Scientist: An exposed isoleucine sits in the middle of this site, with both helices of a 66-residue minibinder closing around it. The target is Carrier domain-containing protein.

Its sequence is: MYLAKVKEIAANILFLDSSDDIESDASFEEIGFSSIDFIDFCYEVKAQINPGIEPHDIWPFTKLLIDPQFCTEGCWTEVGKELVNEILGVDSSVEVNPKSLDKYWTPKFCAQRIEAVLNA

The starting binder is: MRRRRSRRALRRQIARAGEVAKRAFDYYARQFFDDGDEDRIRAIREYIEEEFEKRLRRILKKARRR

Structure prediction before any mutation:
Amino acid sequence: MYLAKVKEIAANILFLDSSDDIESDASFEEIGFSSIDFIDFCYEVKAQINPGIEPHDIWPFTKLLIDPQFCTEGCWTEVGKELVNEILGVDSSVEVNPKSLDKYWTPKFCAQRIEAVLNA
Amino acid sequence: MRRRRSRRALRRQIARAGEVAKRAFDYYARQFFDDGDEDRIRAIREYIEEEFEKRLRRILKKARRR
Repeated sequence: MYLAKVKEIAANILFLDSSDDIESDASFEEIGFSSIDFIDFCYEVKAQINPGIEPHDIWPFTKLLIDPQFCTEGCWTEVGKELVNEILGVDSSVEVNPKSLDKYWTPKFCAQRIEAVLNA
Repeated sequence: MRRRRSRRALRRQIARAGEVAKRAFDYYARQFFDDGDEDRIRAIREYIEEEFEKRLRRILKKARRR
């Protein structure tokens, strides 16, 4: 439901001529986003979609990576593994490397997060 | 004429980049304010400054093409 809007916002931030240039499954890093572009994106989500959405609702992993309850010494704890896989919507058998999270940060994932937050 | 539109657009993009950098710093650093972790706050500020420079270069490169 929000994928087209997400792609439009992303294209505007990157100064692209068309949101059609944004692949739904390509990571934002591959598309050209930096960390401040993510914050810019979240601000536009507030302005164009819903002001109650916070950056941690869309990308909740920043706090998980620094909280020893969920991540220590570059590895997920048991609780962290379960939570990460649940958030990403991947099978429990998938091992998600903390250092590889960027590949899951896609327009499709962000659109799914926005829908999940608004339907909760 | 086109240069006037380009200058106004450029000024808005630069001002926006500054605003975004401030918001990014507030977002990434706020979790360390209460702990007083000056080293992490400084590292985050330096990181945000580098990201701002990257965005500014993107803006300026685009302006030259137009």

How do the two meet?

Colleague: All structures and outcomes here are computed, not measured. That isoleucine is the target's Ile36, which forms a hydrophobic patch with Ile39. The target's acidic Asp37, Asp40 and Glu44 pair with binder arginines, while its Phe15 and Tyr43 offer aromatic surfaces. Each step is compared with the parent sequence, meaning the best design so far.

Scientist: What does Arg23Leu do, in the binder's first helix?

Colleague: It scores below the parent sequence. Arg23 lies against the target's Tyr43 and hydrogen bonds to it, whereas the leucine variant has no reliable pose. Leucine's shorter reach or lack of a polar tip may matter in this design.

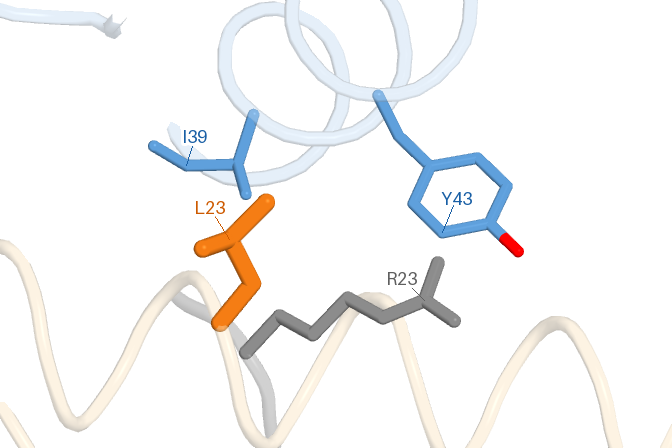
Arg23Leu is shown with the old side chain in gray, the new one in orange and the target's Ile39 and Tyr43 in blue. In every panel, a dashed line is a polar contact in that particular model; the discussion ignores those that don't recur across predictions.

Scientist: And Glu51Phe, in the second helix?

Colleague: The modelled interaction gets weaker. Glu51 rests on the target's Ile36, and with phenylalanine the binder cannot be placed with confidence. A ring might seem a natural partner for isoleucine, but this spot may need something smaller or more polar.

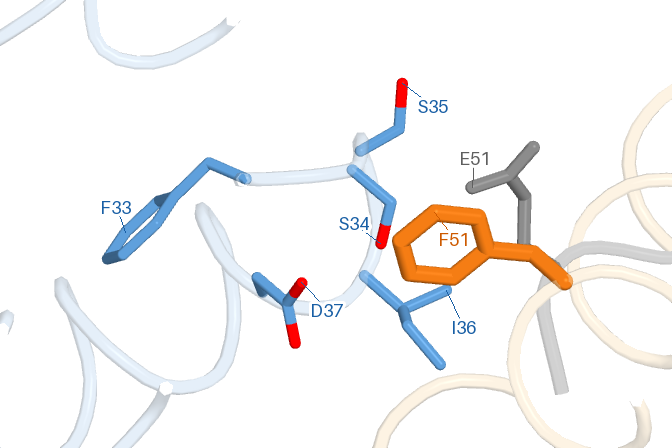
Glu51Phe is laid onto the earlier design's pose, beside target residues Phe33 through Asp37.

Scientist: How does Arg16Ile fare in the first helix?

Colleague: It is expected to hurt. Arg16 forms salt bridges with the target's Asp40 and Glu44. The variant's pose is uncertain, but a short, uncharged isoleucine cannot make those pairings, which is the likely cost.

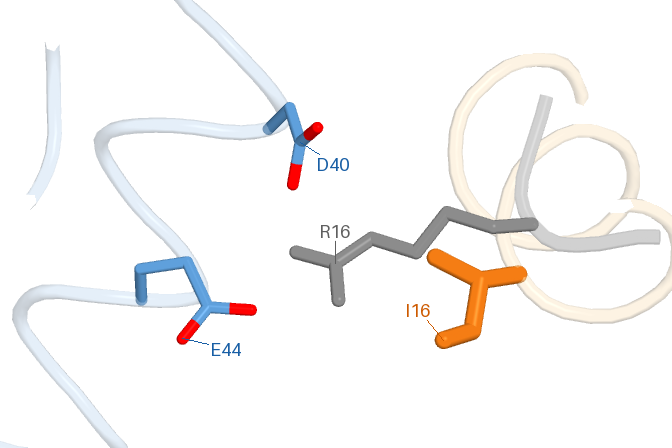
Arg16Ile appears with the target's Asp40 and Glu44.

Scientist: What about Lys62Arg, late in the second helix?

Colleague: It scores about the same, so lysine stays. Lys62 touches the target's Phe15 and hydrogen bonds to its backbone. Arginine keeps the packing without the bond, and the binder's Arg55 loses contact with the target's Ile36. Neither loss registers in the overall result.

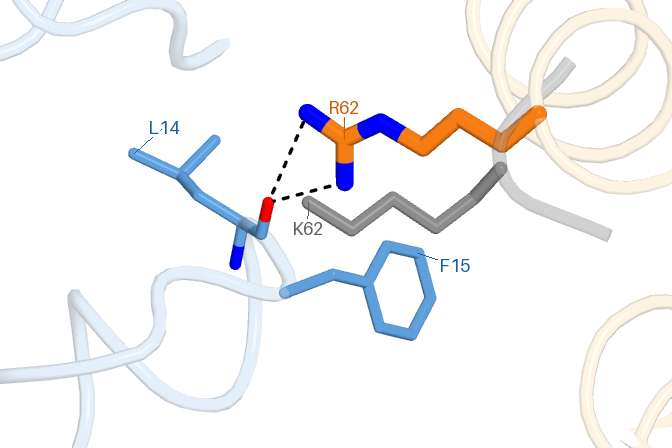
Lys62Arg is shown near the target's Leu14 and Phe15.

Scientist: What happens with Arg23Glu?

Colleague: It is inferior by the score. Arginine's contacts with the target's Tyr43 give way to an unresolved pose. Reversing the charge near an acidic surface plausibly adds repulsion, and glutamate offers less surface to the ring.

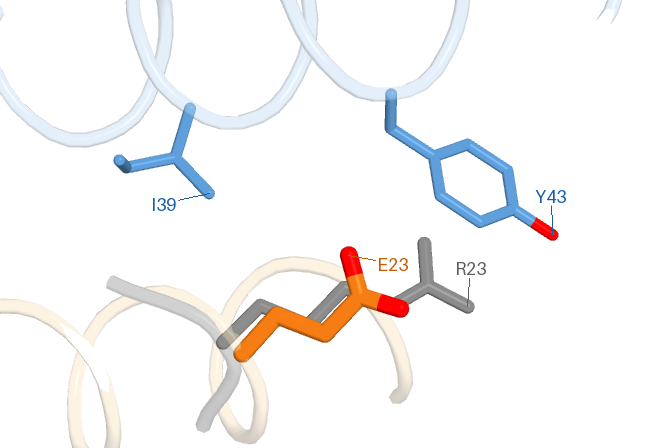
Arg23Glu appears beside the target's Ile39 and Tyr43.

Scientist: And Arg23Trp?

Colleague: The modelled interaction is essentially unchanged, and arginine stays. Tryptophan lies against the target's Tyr43 without the hydrogen bond. That suggests a broad packing surface can stand in for what arginine supplies.

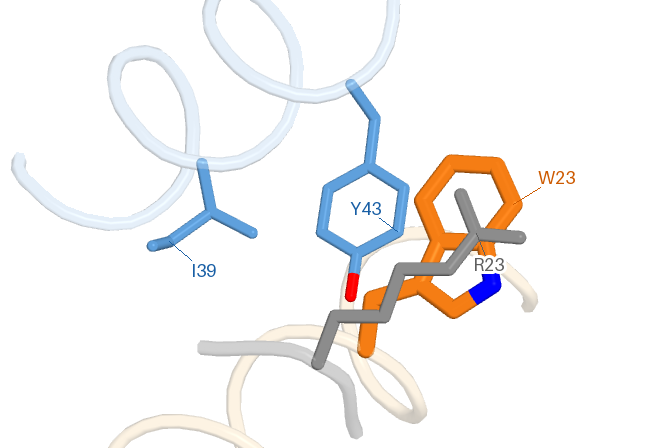
Arg23Trp is drawn with the target's Ile39 and Tyr43.

Scientist: Next door is Lys22Asp. What does that do?

Colleague: It scores level with the parent sequence and is not kept. Neither residue makes a lasting contact with the target, which probably explains why this charge reversal is tolerated.

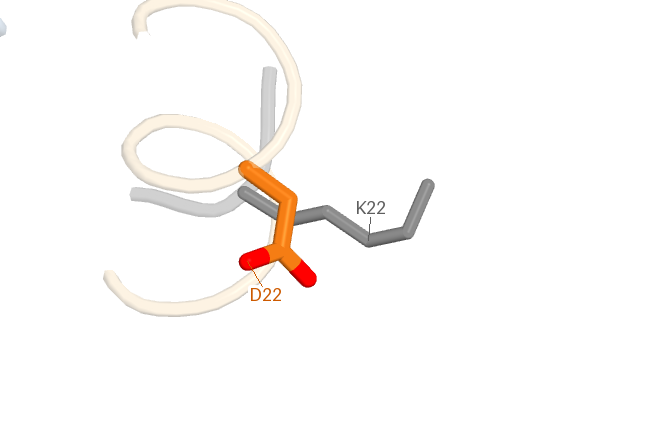
Lys22Asp is shown with no target residue close enough to draw.

Scientist: How about Gln13Val, earlier in that helix?

Colleague: The predicted interaction weakens. Gln13 leans on the target's Phe15, and the valine variant yields no dependable placement. Valine is shorter and its branching suits helices less well, so lost reach or a less stable helix could be responsible.

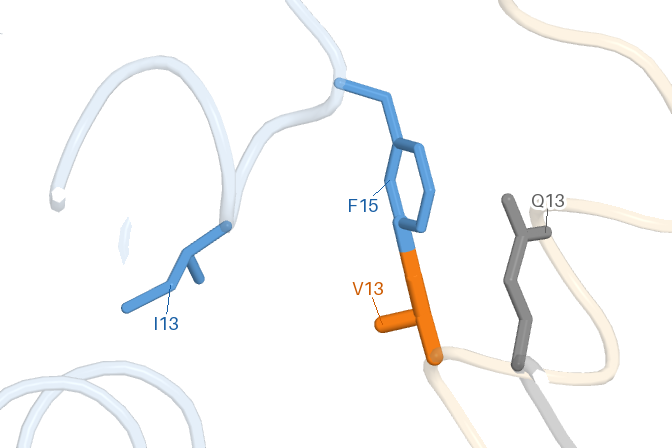
Gln13Val appears with the target's Ile13 and Phe15.

Scientist: What comes of Tyr47Met, in the second helix?

Colleague: It scores above the parent sequence and is carried forward. Tyr47 touches and hydrogen bonds to the target's Ser35, which methionine only grazes. Elsewhere, the binder's Glu51 gains contact with the target's Ser34 and a hydrogen bond to the backbone of Ile36, and the binder's Arg58 bonds to the backbone of the target's Ile13. A slimmer, flexible side chain may let the helix settle better, so a local loss brings gains further along.

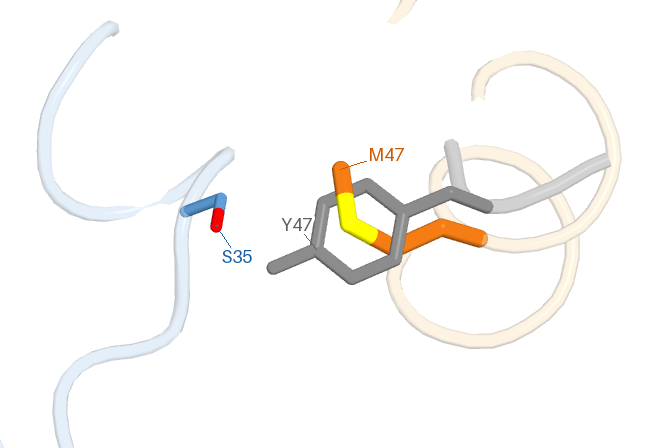
Tyr47Met is shown beside the target's Ser35.

Scientist: With Met47 in place, what does Glu51Asp do?

Colleague: The modelled interaction gets stronger, and Asp51 joins the parent sequence. Glutamate touches the target's Ser34, Ser35 and Ile36, bonding to the backbone of the latter two. Aspartate keeps the packing with Ser34 and Ile36 and the backbone bond to Ser35, while the binder's Met47 now rests on Ser35. Backbone amides at the start of a helix, as in the target here, suit a carboxylate, and the shorter one may allow a closer fit.

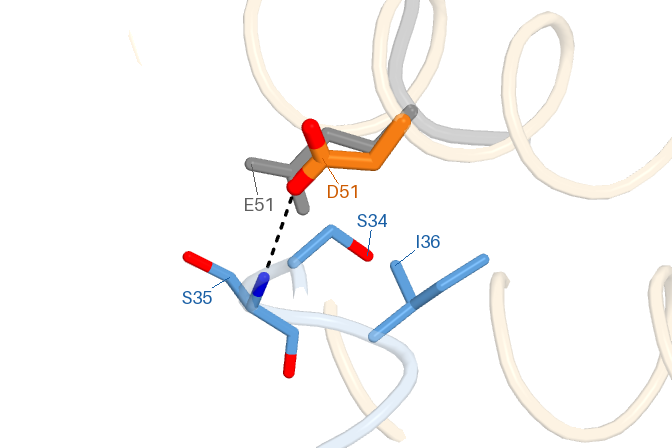
Glu51Asp appears with the target's Ser34, Ser35 and Ile36.

Scientist: What is the result of Val20Trp, in the first helix?

Colleague: It scores far below the parent sequence. Val20 nestles against the target's Ile36 and Asp40, and no trustworthy pose emerges with tryptophan. There is probably no room for so large a ring at the centre of the interface.

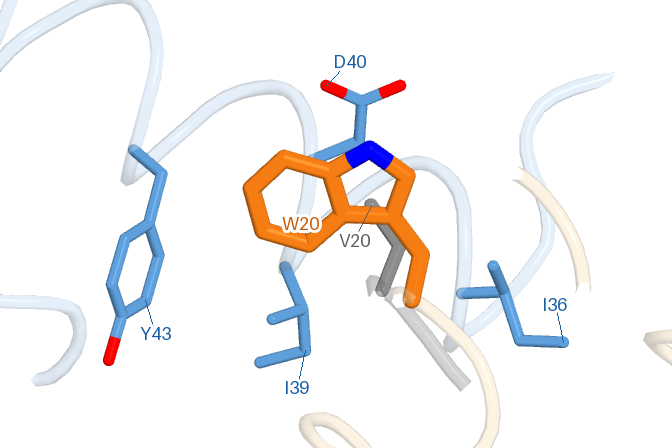
Val20Trp is drawn among the target's Ile36, Ile39, Asp40 and Tyr43.

Scientist: How does Arg23Leu do on the current parent sequence?

Colleague: This time it scores about the same, and arginine stays. Arg23 now touches the target's Tyr43 without a hydrogen bond, and leucine does likewise. The binder's Asp51 also gains a hydrogen bond to the target's Ser35. Perhaps the revised second helix makes the binder less dependent on position 23. A substitution's effect can change with its background.

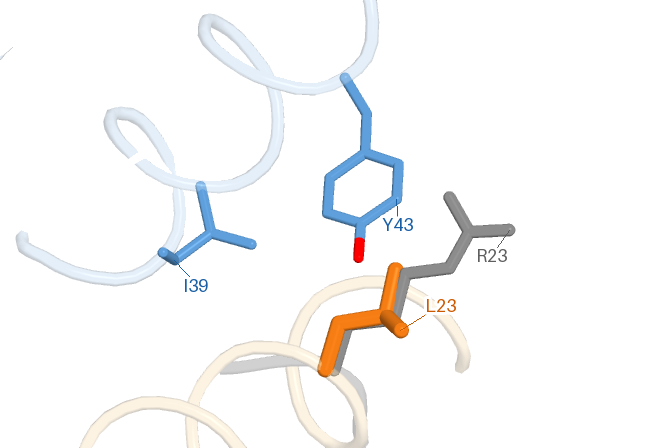
Arg23Leu is shown near the target's Ile39 and Tyr43.

Scientist: And Tyr27Thr, a turn further along?

Colleague: That is expected to hurt. Tyr27 spans the target's Ile39 and Pro55, whereas threonine reaches only Ile39. The binder's Asp51 gains a bond to the target's Ser35, apparently without compensating. Aromatic rings pack well against proline, so that lost contact is a likely cause.

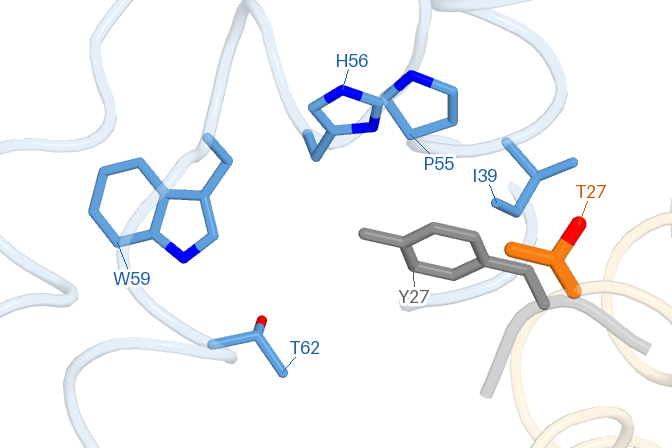
Tyr27Thr appears with target residues including Ile39, Pro55 and Trp59.

Scientist: What about Tyr27Leu?

Colleague: The modelled interaction gets much weaker. Leucine also keeps the target's Ile39 and loses Pro55, with the same added bond from Asp51. In addition, the binder's Ala24, Met47 and Ile48 lose their respective contacts with the target's Ile39, Ser35 and Ile36. Hydrophobicity alone seems insufficient, and the wider disturbance may explain the larger drop.

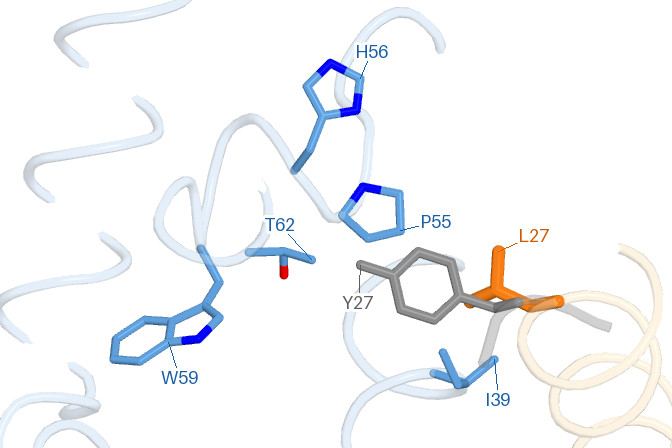
Tyr27Leu is drawn with target residues including Ile39, Pro55 and Trp59.

Scientist: What does Ile48Val do in the second helix?

Colleague: It makes no clear difference to the score, so isoleucine remains. Ile48 presses on the target's Ile36, while valine, a carbon smaller, only brushes it. This contact appears to have some slack.

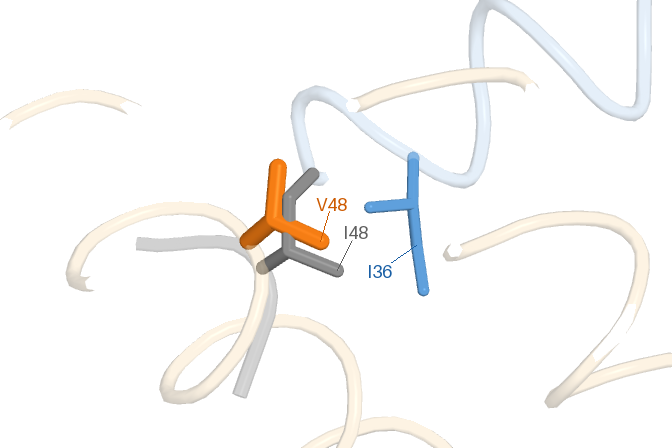
Ile48Val is shown beside the target's Ile36.

Scientist: How does Lys62Trp compare?

Colleague: It is superior by the score and enters the parent sequence. Both lysine and tryptophan simply lie against the target's Phe15 at this stage, so the contacts alone don't explain the gain. A broad aromatic face may cover Phe15 better, which would fit arginine's earlier lack of benefit.

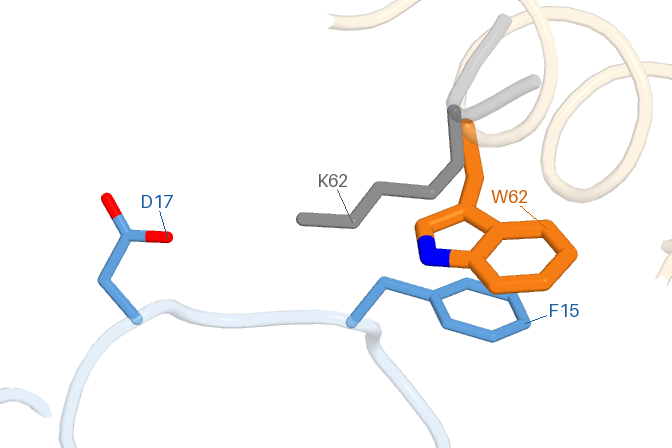
Lys62Trp appears with the target's Phe15 and Asp17.

Scientist: And Arg23Lys?

Colleague: The predicted interaction holds steady, and arginine is retained. Lysine meets the target's Tyr43 as arginine does, consistent with their similarly long, positively charged side chains.

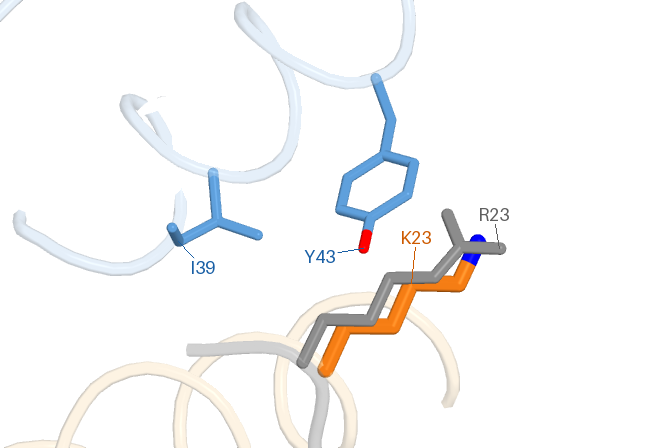
Arg23Lys is drawn beside the target's Ile39 and Tyr43.

Scientist: What about Ala9Glu, early in the first helix?

Colleague: It is expected neither to help nor to hurt, and is not adopted. Neither residue steadily touches the target, so the added charge probably has little to act on.

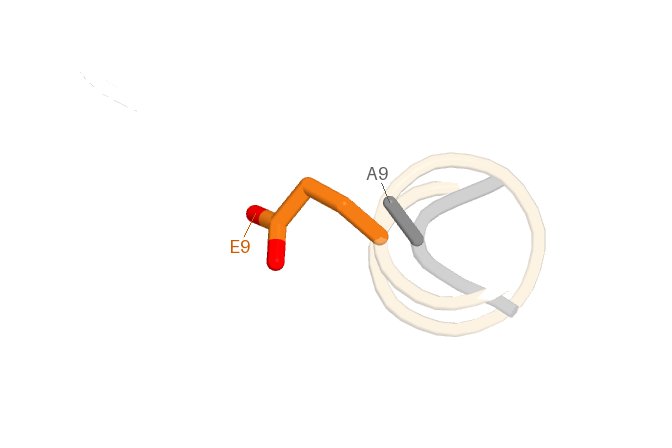
Ala9Glu is shown with no target residue near enough to draw.

Scientist: Which design comes out best overall?

Colleague: Tyr47Met+Glu51Asp+Lys62Trp, which scores far above the start and has a confidently predicted interface.

Its sequence is: MRRRRSRRALRRQIARAGEVAKRAFDYYARQFFDDGDEDRIRAIREMIEEDFEKRLRRILKWARRR

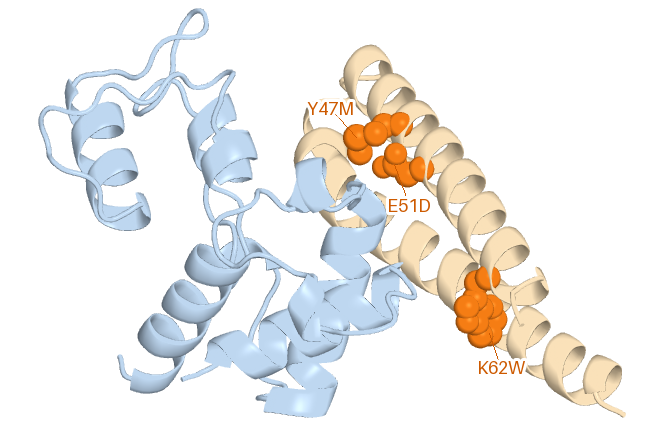
The whole final complex has the target in pale blue, the binder in pale orange and the side chains that differ from the start as orange spheres.

Scientist: So what does this target want from a binder?

Colleague: In the binder's first helix, the predictions favor a compact Val20 against the target's Ile36, an aromatic Tyr27 spanning its Ile39 and Pro55, a positive Arg16 facing its Asp40 and Glu44, and Gln13 reaching its Phe15. In the second helix, they favor a flexible Met47 by the target's Ser35, a short, acidic Asp51 at that serine's backbone, and a broad Trp62 on Phe15. The binder's Ala24, Tyr28 and Ile59 add packing, and Arg55 and Arg58 pair with the target's Asp37, though no step tests these.

Binder positions 9, 22 and 48 tolerate the substitutions tried. Position 23 accepts several side chains that contact the target's Tyr43, though leucine passes only in the improved background. The predictions argue against large rings at 20 or 51, an acid at 23, short branched residues at 13 or 16, and trading the ring at 27 for a smaller side chain.